Q: The target is the chemotaxis protein CheY from the Bacteroidota/Chlorobiota group.

Target sequence: MKKKILIIDDDSDIIEALKLFLEAKGYEVKGETKPSKAIELFNSFKPDLAILDVMMDEPDEGFFIAQKIKKINPSCPLIIYSSISKALGYDFAKSEVIVAEDFVDKPADPNVLLDLLNKYLGGSNYD

Starting nanobody sequence: EVQLVESGGGLVKPGGSLRLSCAASGFTFSRNLMFWFRQAPGKEREFVSAIGSSGRTFYADSVKGRFTISRDNAKNSLYLQMNSLRAEDTAVYYCVTILTRGGDPDAYWGQGTLVTVSS

Modelled complex:
Amino acid sequence: MKKKILIIDDDSDIIEALKLFLEAKGYEVKGETKPSKAIELFNSFKPDLAILDVMMDEPDEGFFIAQKIKKINPSCPLIIYSSISKALGYDFAKSEVIVAEDFVDKPADPNVLLDLLNKYLGGSNYD
Amino acid sequence: EVQLVESGGGLVKPGGSLRLSCAASGFTFSRNLMFWFRQAPGKEREFVSAIGSSGRTFYADSVKGRFTISRDNAKNSLYLQMNSLRAEDTAVYYCVTILTRGGDPDAYWGQGTLVTVSS
């Protein structure tokens, strides 16, 4: 049974690139570019893991979505995939304002994200 | 030109209060996430608080319940009300925003205002 990955990022090119990469590795993937629709999709798709960029066109929505996802399903691993820490020169992983399992700075090799998916989901066998 | 100018810092006794202000110009203030950061002597910069364009607020655990961030979009101003101040709140406080100009997001930092909490 395929694990379900939700990608929330206002950049459709990033969503499409990650979707193609992760689908080739056996994941079922959905993406959402609009913060206003992200929580609805989270509830209907019921992902096994979420990848979120907090730096979206509506800048306060990313922080809110992260908090809401953890409130709705604390057991769903959340990976922050964002340029926010690099832009600020500050490691938001230590801020505790965003509760997430891991943080990855953009841009990253997609295999970094794949390794984290394997870590939190018990691993699809891949090469 | 982006400018962020902090004010309101000073010397205050433990348990006291201060209100910091940040005057912003050179960008569309009302549509941007605004931050307060601080840096104590000899320490790394530390997140304090953020406020979004919709008015949502976010706080570091160390300041929750004591500090209140706010903004006045008509005056292009950001504020930090600091109550129940402690010696560990001593730091230079910075007003910060992130703007995407020319494709990549960059942070813009004010010059800072010093808060000293001491007996």
């Amino acid at each position: 049974m395929k694990k379900k990955i939700l990608i929330i990022d206002d950049d459709s090119d990033i969503i499409e690139a990650l979707k193609l990469f992760l689908e080739a590795k056996g994941y079922e993937v959905k993406g959402e570019t609009k913060p206003s629709k992200a929580i609805e999709l989270f509830n209907s798709f019921k992902p096994d893991l979420a990848i979120l960029d907090v730096m979206m066109d509506e800048p306060d929505e990313g922080f809110f979505i992260a908090q809401k996802i953890k409130k709705i399903n604390p057991s769903c691993p959340l990976i922050i995939y964002s340029s926010i820490s690099k832009a600020l020169g500050y490691d938001f992983a230590k801020s505790e304002v965003i509760v997430a399992e891991d943080f990855v700075d953009k841009p990253a090799d997609p295999n970094v994200l794949l390794d984290l998916l394997n870590k939190y989901l018990g691993g699809s066998n891949y090469d | 030109e982006v400018q962020l100018v902090e004010s309101g810092g000073g010397l205050v006794k433990p348990g006291g209060s201060l209100r910091l202000s940040c005057a912003a110009s050179g960008f569309t203030f009302s549509r941007n996430l605004m931050f307060w950061f601080r840096q104590a002597p000899g320490k790394e910069r530390e997140f304090v608080s953020a406020i979004g364009s919709s008015g949502r607020t976010f706080y570091a655990d160390s300041v929750k319940g004591r500090f209140t961030i706010s903004r006045d979009n008509a005056k292009n101003s950001l504020y930090l009300q600091m109550n129940s101040l402690r010696a560990e709140d001593t730091a230079v406080y910075y007003c910060v925003t992130i703007l995407t100009r020319g494709g990549d997001p960059d942070a813009y930092w004010g010059q800072g205002t010093l808060v000293t909490v001491s007996s």

A: All structures and effects on binding here are computed predictions, untested by experiment.

Q: Numbering each chain sequentially, what happens to binding when the binder carries R56F?

A: Binding probably deteriorates. In CDR2, R56 forms salt bridges with target D60 and E61 and rests against F64. Phenylalanine keeps the F64 contact and reaches target Q67, but cannot pair with the acids, which likely explains the loss.

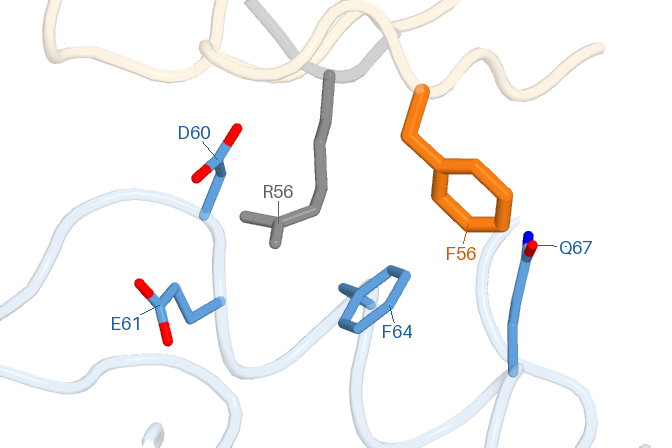
R56F beside target D60, E61, F64 and Q67, with the old side chain gray, the new one orange and target residues blue. Here and below, any dashes link polar atoms that lie close in one sampled model; some don't hold up in repeat predictions, and the text doesn't count them.

Q: Do S54F and R56Y together leave affinity intact?

A: No, predicted affinity drops. F54 lies against target P59 and E61, and Y56 against F64, but serine's hydrogen bonds to D60 and arginine's salt bridges disappear. Aromatic packing seems a poor exchange here, though neither mutation can be blamed alone.

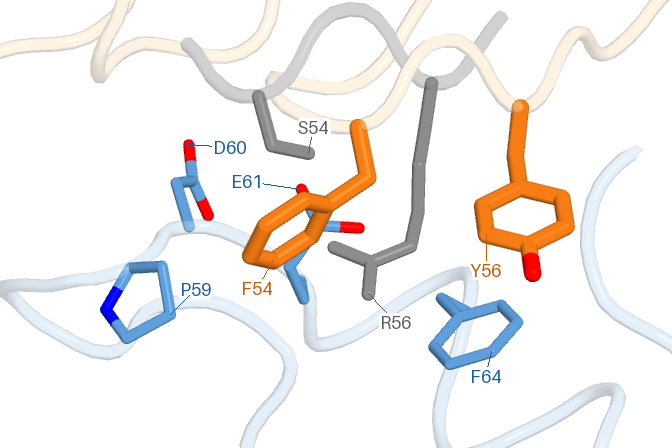
S54F and R56Y with target P59, D60, E61 and F64.

Q: How does the Y59F mutant compare with the best design so far?

A: It matches it closely in predicted affinity. Either ring at this CDR2 position only grazes target V97, so the hydroxyl appears to add little. The starting design stays.

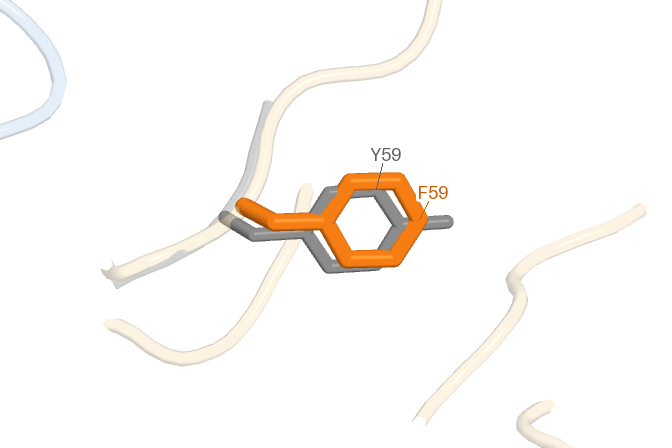
Y59F, with no target residue near enough to draw.

Q: Does I98P reduce affinity?

A: Yes, modelled affinity decreases. I98 in CDR3 nestles against target M55 and L88, which proline hardly reaches. Lost hydrophobic contact is a likely cause, and proline may also constrain the loop.

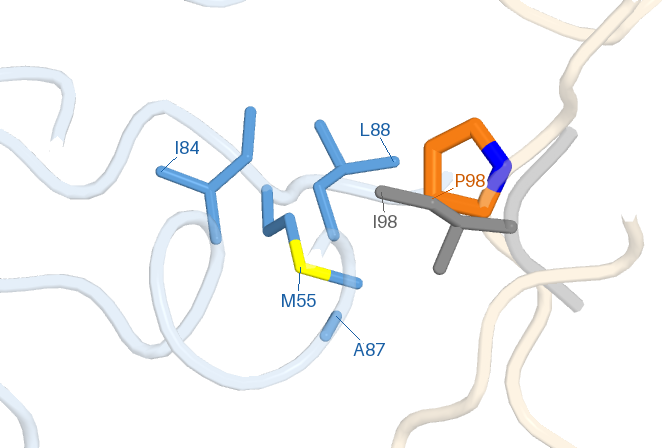
I98P with target M55, I84, A87 and L88.

Q: Does binding survive F58Y with P105D?

A: Yes, and it is predicted to improve. In CDR2, Y58 keeps the ring against target F63 and Q67, gives up packing with D60 and V97, and hydrogen-bonds to the backbone of F64. In CDR3, D105 hydrogen-bonds to target S83, which proline only brushed. Either new bond could help, and both mutations are carried forward.

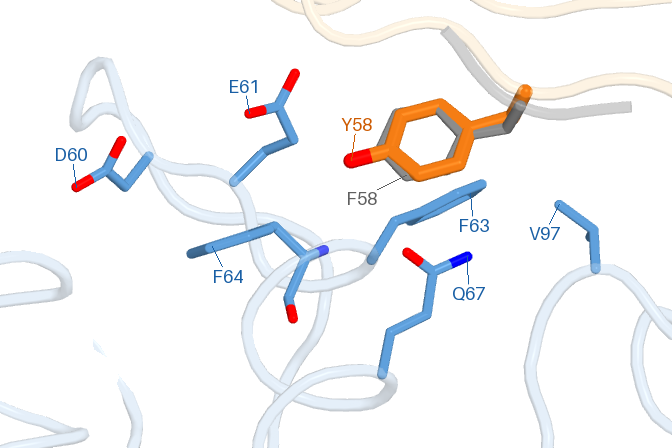
F58Y with target D60, E61, F63, F64, Q67 and V97.

Q: What happens to binding with R56I?

A: It probably weakens against the new best design so far. Isoleucine still touches target F64 but loses the salt bridges to D60 and E61. As with phenylalanine, hydrophobic contact alone seems unable to replace arginine.

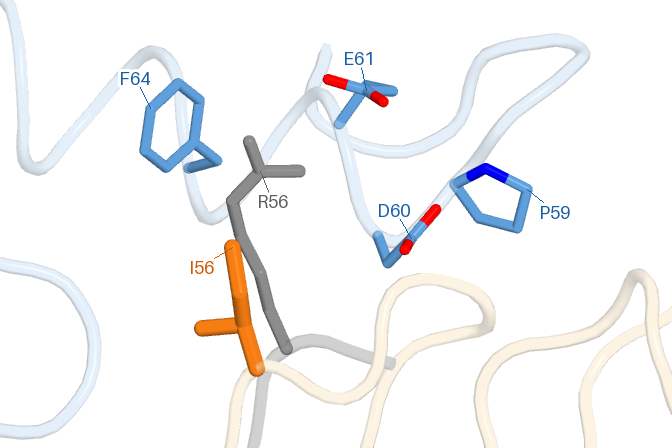
R56I with target P59, D60, E61 and F64.

Q: Does I98L leave affinity intact?

A: Yes, predicted affinity is intact. Leucine holds on to target M55 and L88 and trades A87 for I84. The patch apparently accepts either similarly sized aliphatic side chain, and I98 is retained.

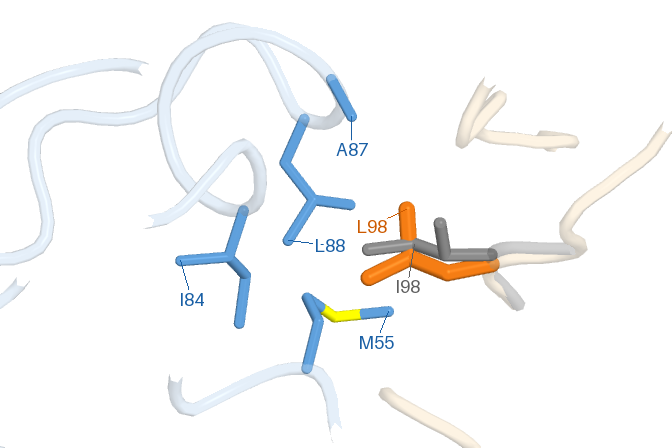
I98L with target M55, I84, A87 and L88.

Q: How does the S54I mutant compare with the best design so far?

A: It outperforms it in predicted affinity and is kept. In this background, S54 only skims target D60 and E61, whereas I54 hydrogen-bonds through its backbone to D60. Binder F35 also shifts from target L88 to F63 and F92, and binder F47 gains a backbone hydrogen bond to target Y90. The benefit may come from how the whole binder settles, since isoleucine's side chain cannot hydrogen-bond.

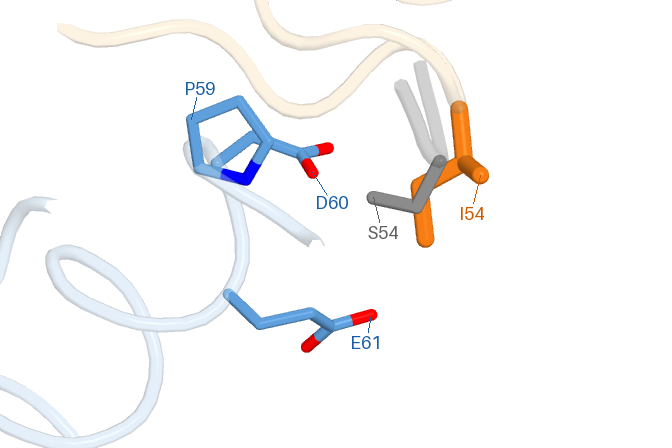
S54I with target P59, D60 and E61.

Q: Does I98E reduce affinity?

A: Yes, computed affinity falls sharply. Glutamate still meets target M55 and A87 but loses L88. Placing a charge in this hydrophobic patch probably means shedding water with no partner to compensate.

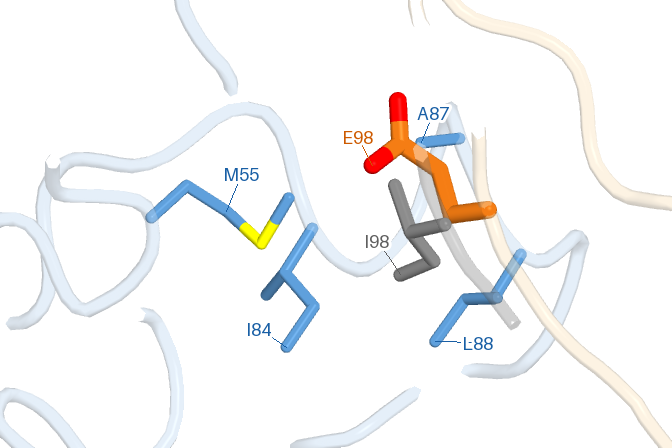
I98E with target M55, I84, A87 and L88.

Q: Does binding survive F35T intact?

A: No, it is predicted to weaken greatly. F35 in CDR1 sits against the rings of target F63 and F92, while threonine makes no lasting contact. It seems too short to join this aromatic cluster.

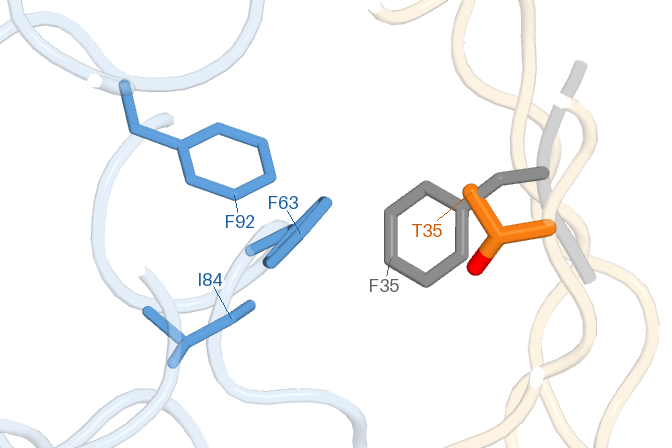
F35T with target F63, I84 and F92.

Q: What happens when the binder carries R56G?

A: Binding probably deteriorates severely. In the best design so far, R56 leans on target F64 without steady salt bridges, and glycine removes that contact. Binder F35 also leaves target F63 and F92. Arginine's long side chain may therefore matter alongside its charge, and glycine could loosen the loop.

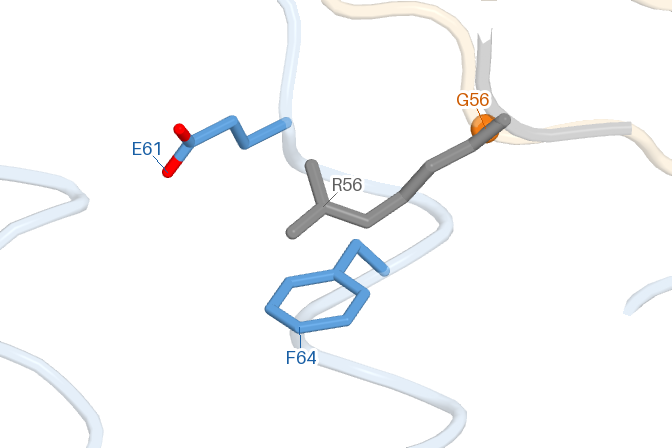
R56G with target E61 and F64.

Q: Does I98F leave affinity intact?

A: No, predicted affinity drops steeply. The ring keeps target M55 and L88 and exchanges A87 for P59. Meanwhile, binder F35 and F47 lose target F92, and binder F37 loses target L88. The extra bulk plausibly disturbs the surrounding fit, so being hydrophobic is not enough.

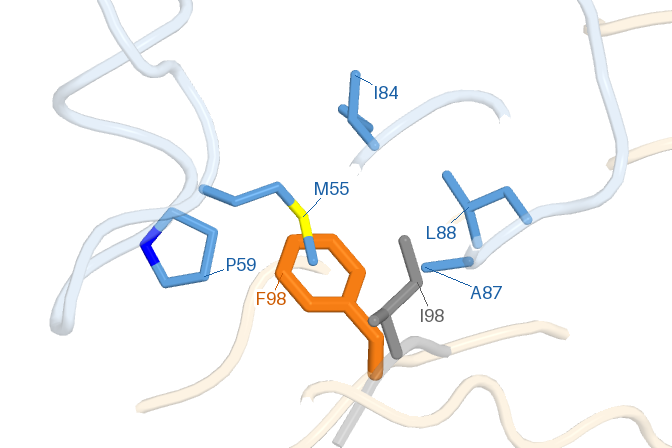
I98F with target M55, P59, I84, A87 and L88.

Q: How does the G55K mutant compare with the best design so far?

A: Its expected affinity is about the same. Glycine and lysine at this CDR2 position both make only glancing contact with target D60, so the added charge seems to find no partner. G55 stays.

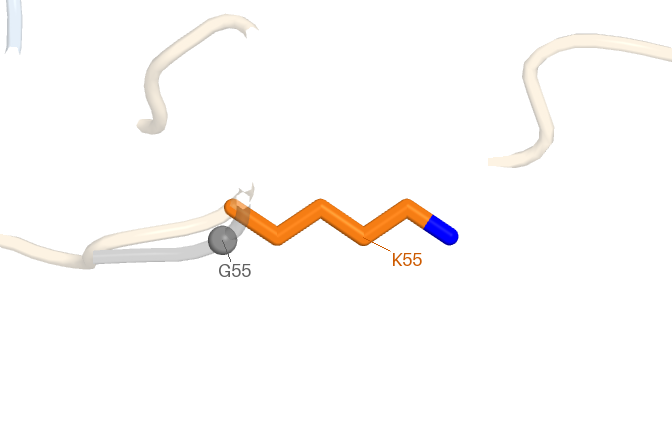
G55K, with no target residue near enough to draw.

Q: Does V96I reduce affinity?

A: Yes, modelled affinity decreases. Both side chains at this CDR3 position scarcely reach target L88, so the local contacts do not explain it. The effect may be indirect, as binder F35 loses target F92 and binder F47 loses its hydrogen bond to target Y90.

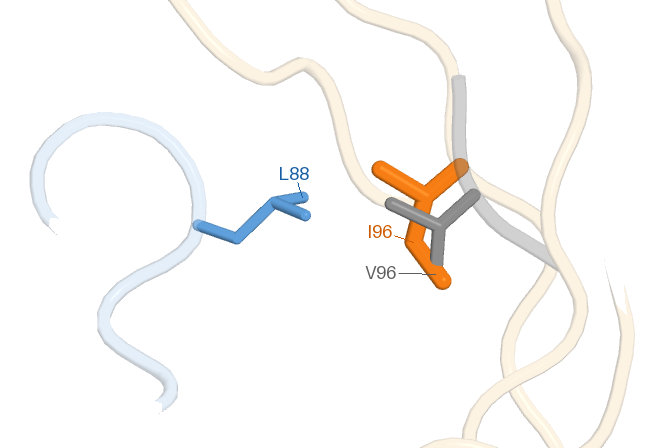
V96I with target L88.

Q: Does binding survive Y58H with D105F?

A: No, it is predicted to weaken substantially. In the best design so far, Y58 hydrogen-bonds to the backbone of target D60 and contacts F63, Q67 and V97. Histidine keeps F63 and hydrogen-bonds to Q67, but loses the rest. F105 swaps aspartate's hydrogen bond to target S83 for contact with M55. Either mutation, or both, could be responsible.

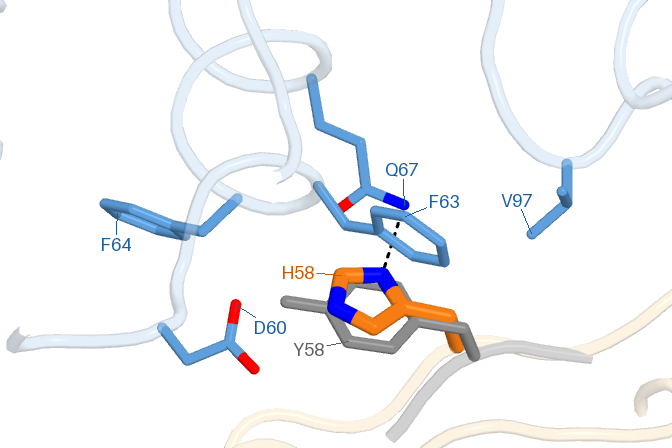
Y58H with target D60, F63, F64, Q67 and V97.

Q: What happens to binding with G52N?

A: It probably improves, and the mutation is carried forward. G52 in CDR2 hardly meets target D60. Asparagine rests against that residue and hydrogen-bonds to its backbone and to target E61. Binder L33 also gains a backbone hydrogen bond to target D60, while binder I54 and R56 close in on target E61. A small amide that donates hydrogen bonds seems well suited to this acidic loop.

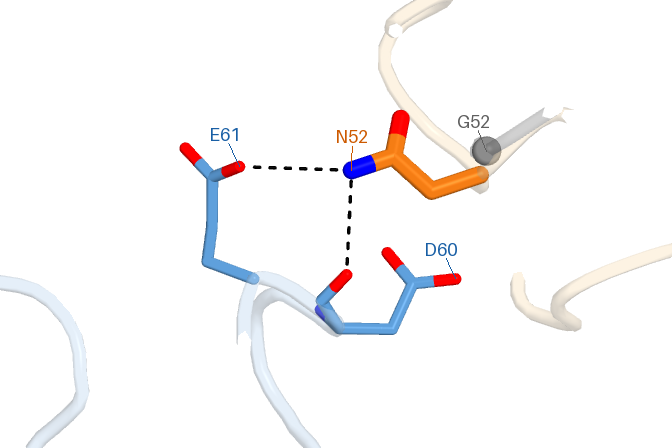
G52N with target D60 and E61.

Q: Does L33Y leave affinity intact?

A: No, computed affinity drops a long way. Tyrosine at this CDR1 position preserves leucine's backbone hydrogen bond to target D60 and its contact with F63, and engages D60 further. Elsewhere, however, binder F35 loses target F92, binder E44 loses its salt bridge to target K94, and binder F47 loses its hydrogen bond to target Y90. The larger ring may gain local contact at the expense of the wider fit.

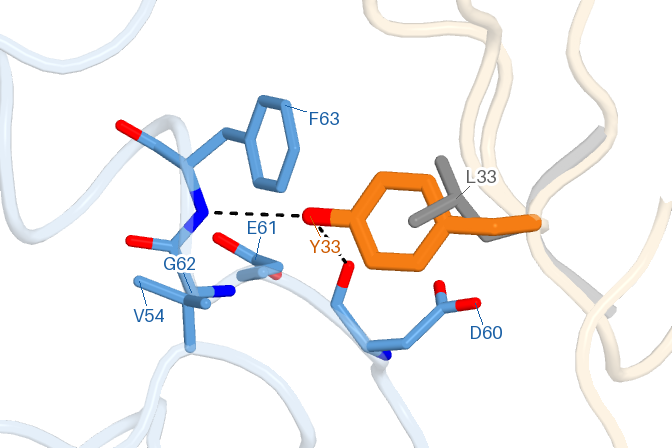
L33Y with target V54, D60, E61, G62 and F63.

Q: How does the mutant with S53F and R56E compare with the best design so far?

A: It falls far short in predicted affinity. In CDR2, F53 replaces serine's hydrogen bonds to target D60 with contact to P59. E56 keeps target F64 and finds a salt bridge with K68, but loses the one with E61 and brings negative charge near D60. Repulsion and lost hydrogen bonds may both contribute, though their effects cannot be separated.

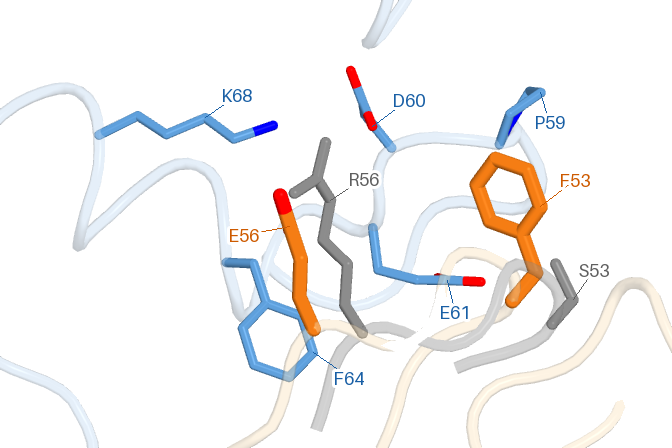
S53F and R56E with target P59, D60, E61, F64 and K68.

Q: Which design is best overall?

A: The one carrying G52N, S54I, F58Y and P105D. It is predicted to bind far better than the start, and its interface is modelled with confidence.

Final sequence: EVQLVESGGGLVKPGGSLRLSCAASGFTFSRNLMFWFRQAPGKEREFVSAINSIGRTYYADSVKGRFTISRDNAKNSLYLQMNSLRAEDTAVYYCVTILTRGGDDDAYWGQGTLVTVSS

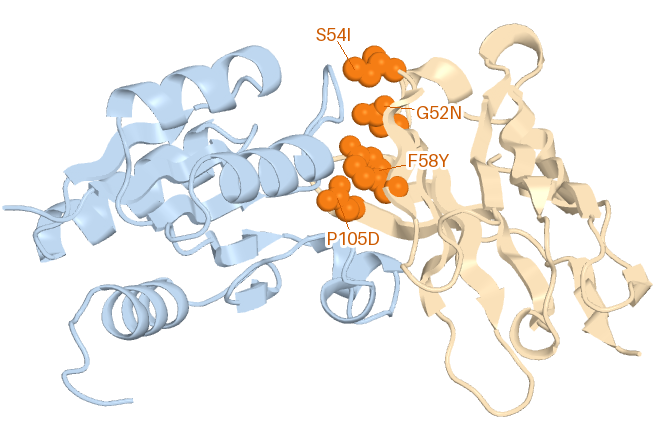
The whole final complex, with the target pale blue, the binder pale orange and the side chains changed by G52N, S54I, F58Y and P105D as orange spheres.

Q: What does this target want from a binder?

A: At the target's acidic D60 and E61, the predictions favor hydrogen-bond donors and a well-placed positive charge: binder N52, S53 and R56, with I54 alongside. Arginine also covers target F64, and every mutant replacing it fares worse. Binder Y58 and D105 are favored as a pair, supplying a hydrogen-bonding ring near target F63 and F64 and a polar partner for target S83.

On the hydrophobic surface, they favor an aromatic binder F35 against target F63 and F92, and a medium aliphatic residue, isoleucine or leucine, at binder position 98 against target M55 and L88. The binder's framework F37, F47 and W109 extend this packing across target L88, Y90 and F92, and its E44 pairs with target K94, although no mutant probes those positions.

The predictions argue against charge, proline or a bulky ring at binder position 98, against shrinking F35, and against enlarging L33 to tyrosine or V96 to isoleucine. An added contact appears most useful when the rest of the interface stays seated.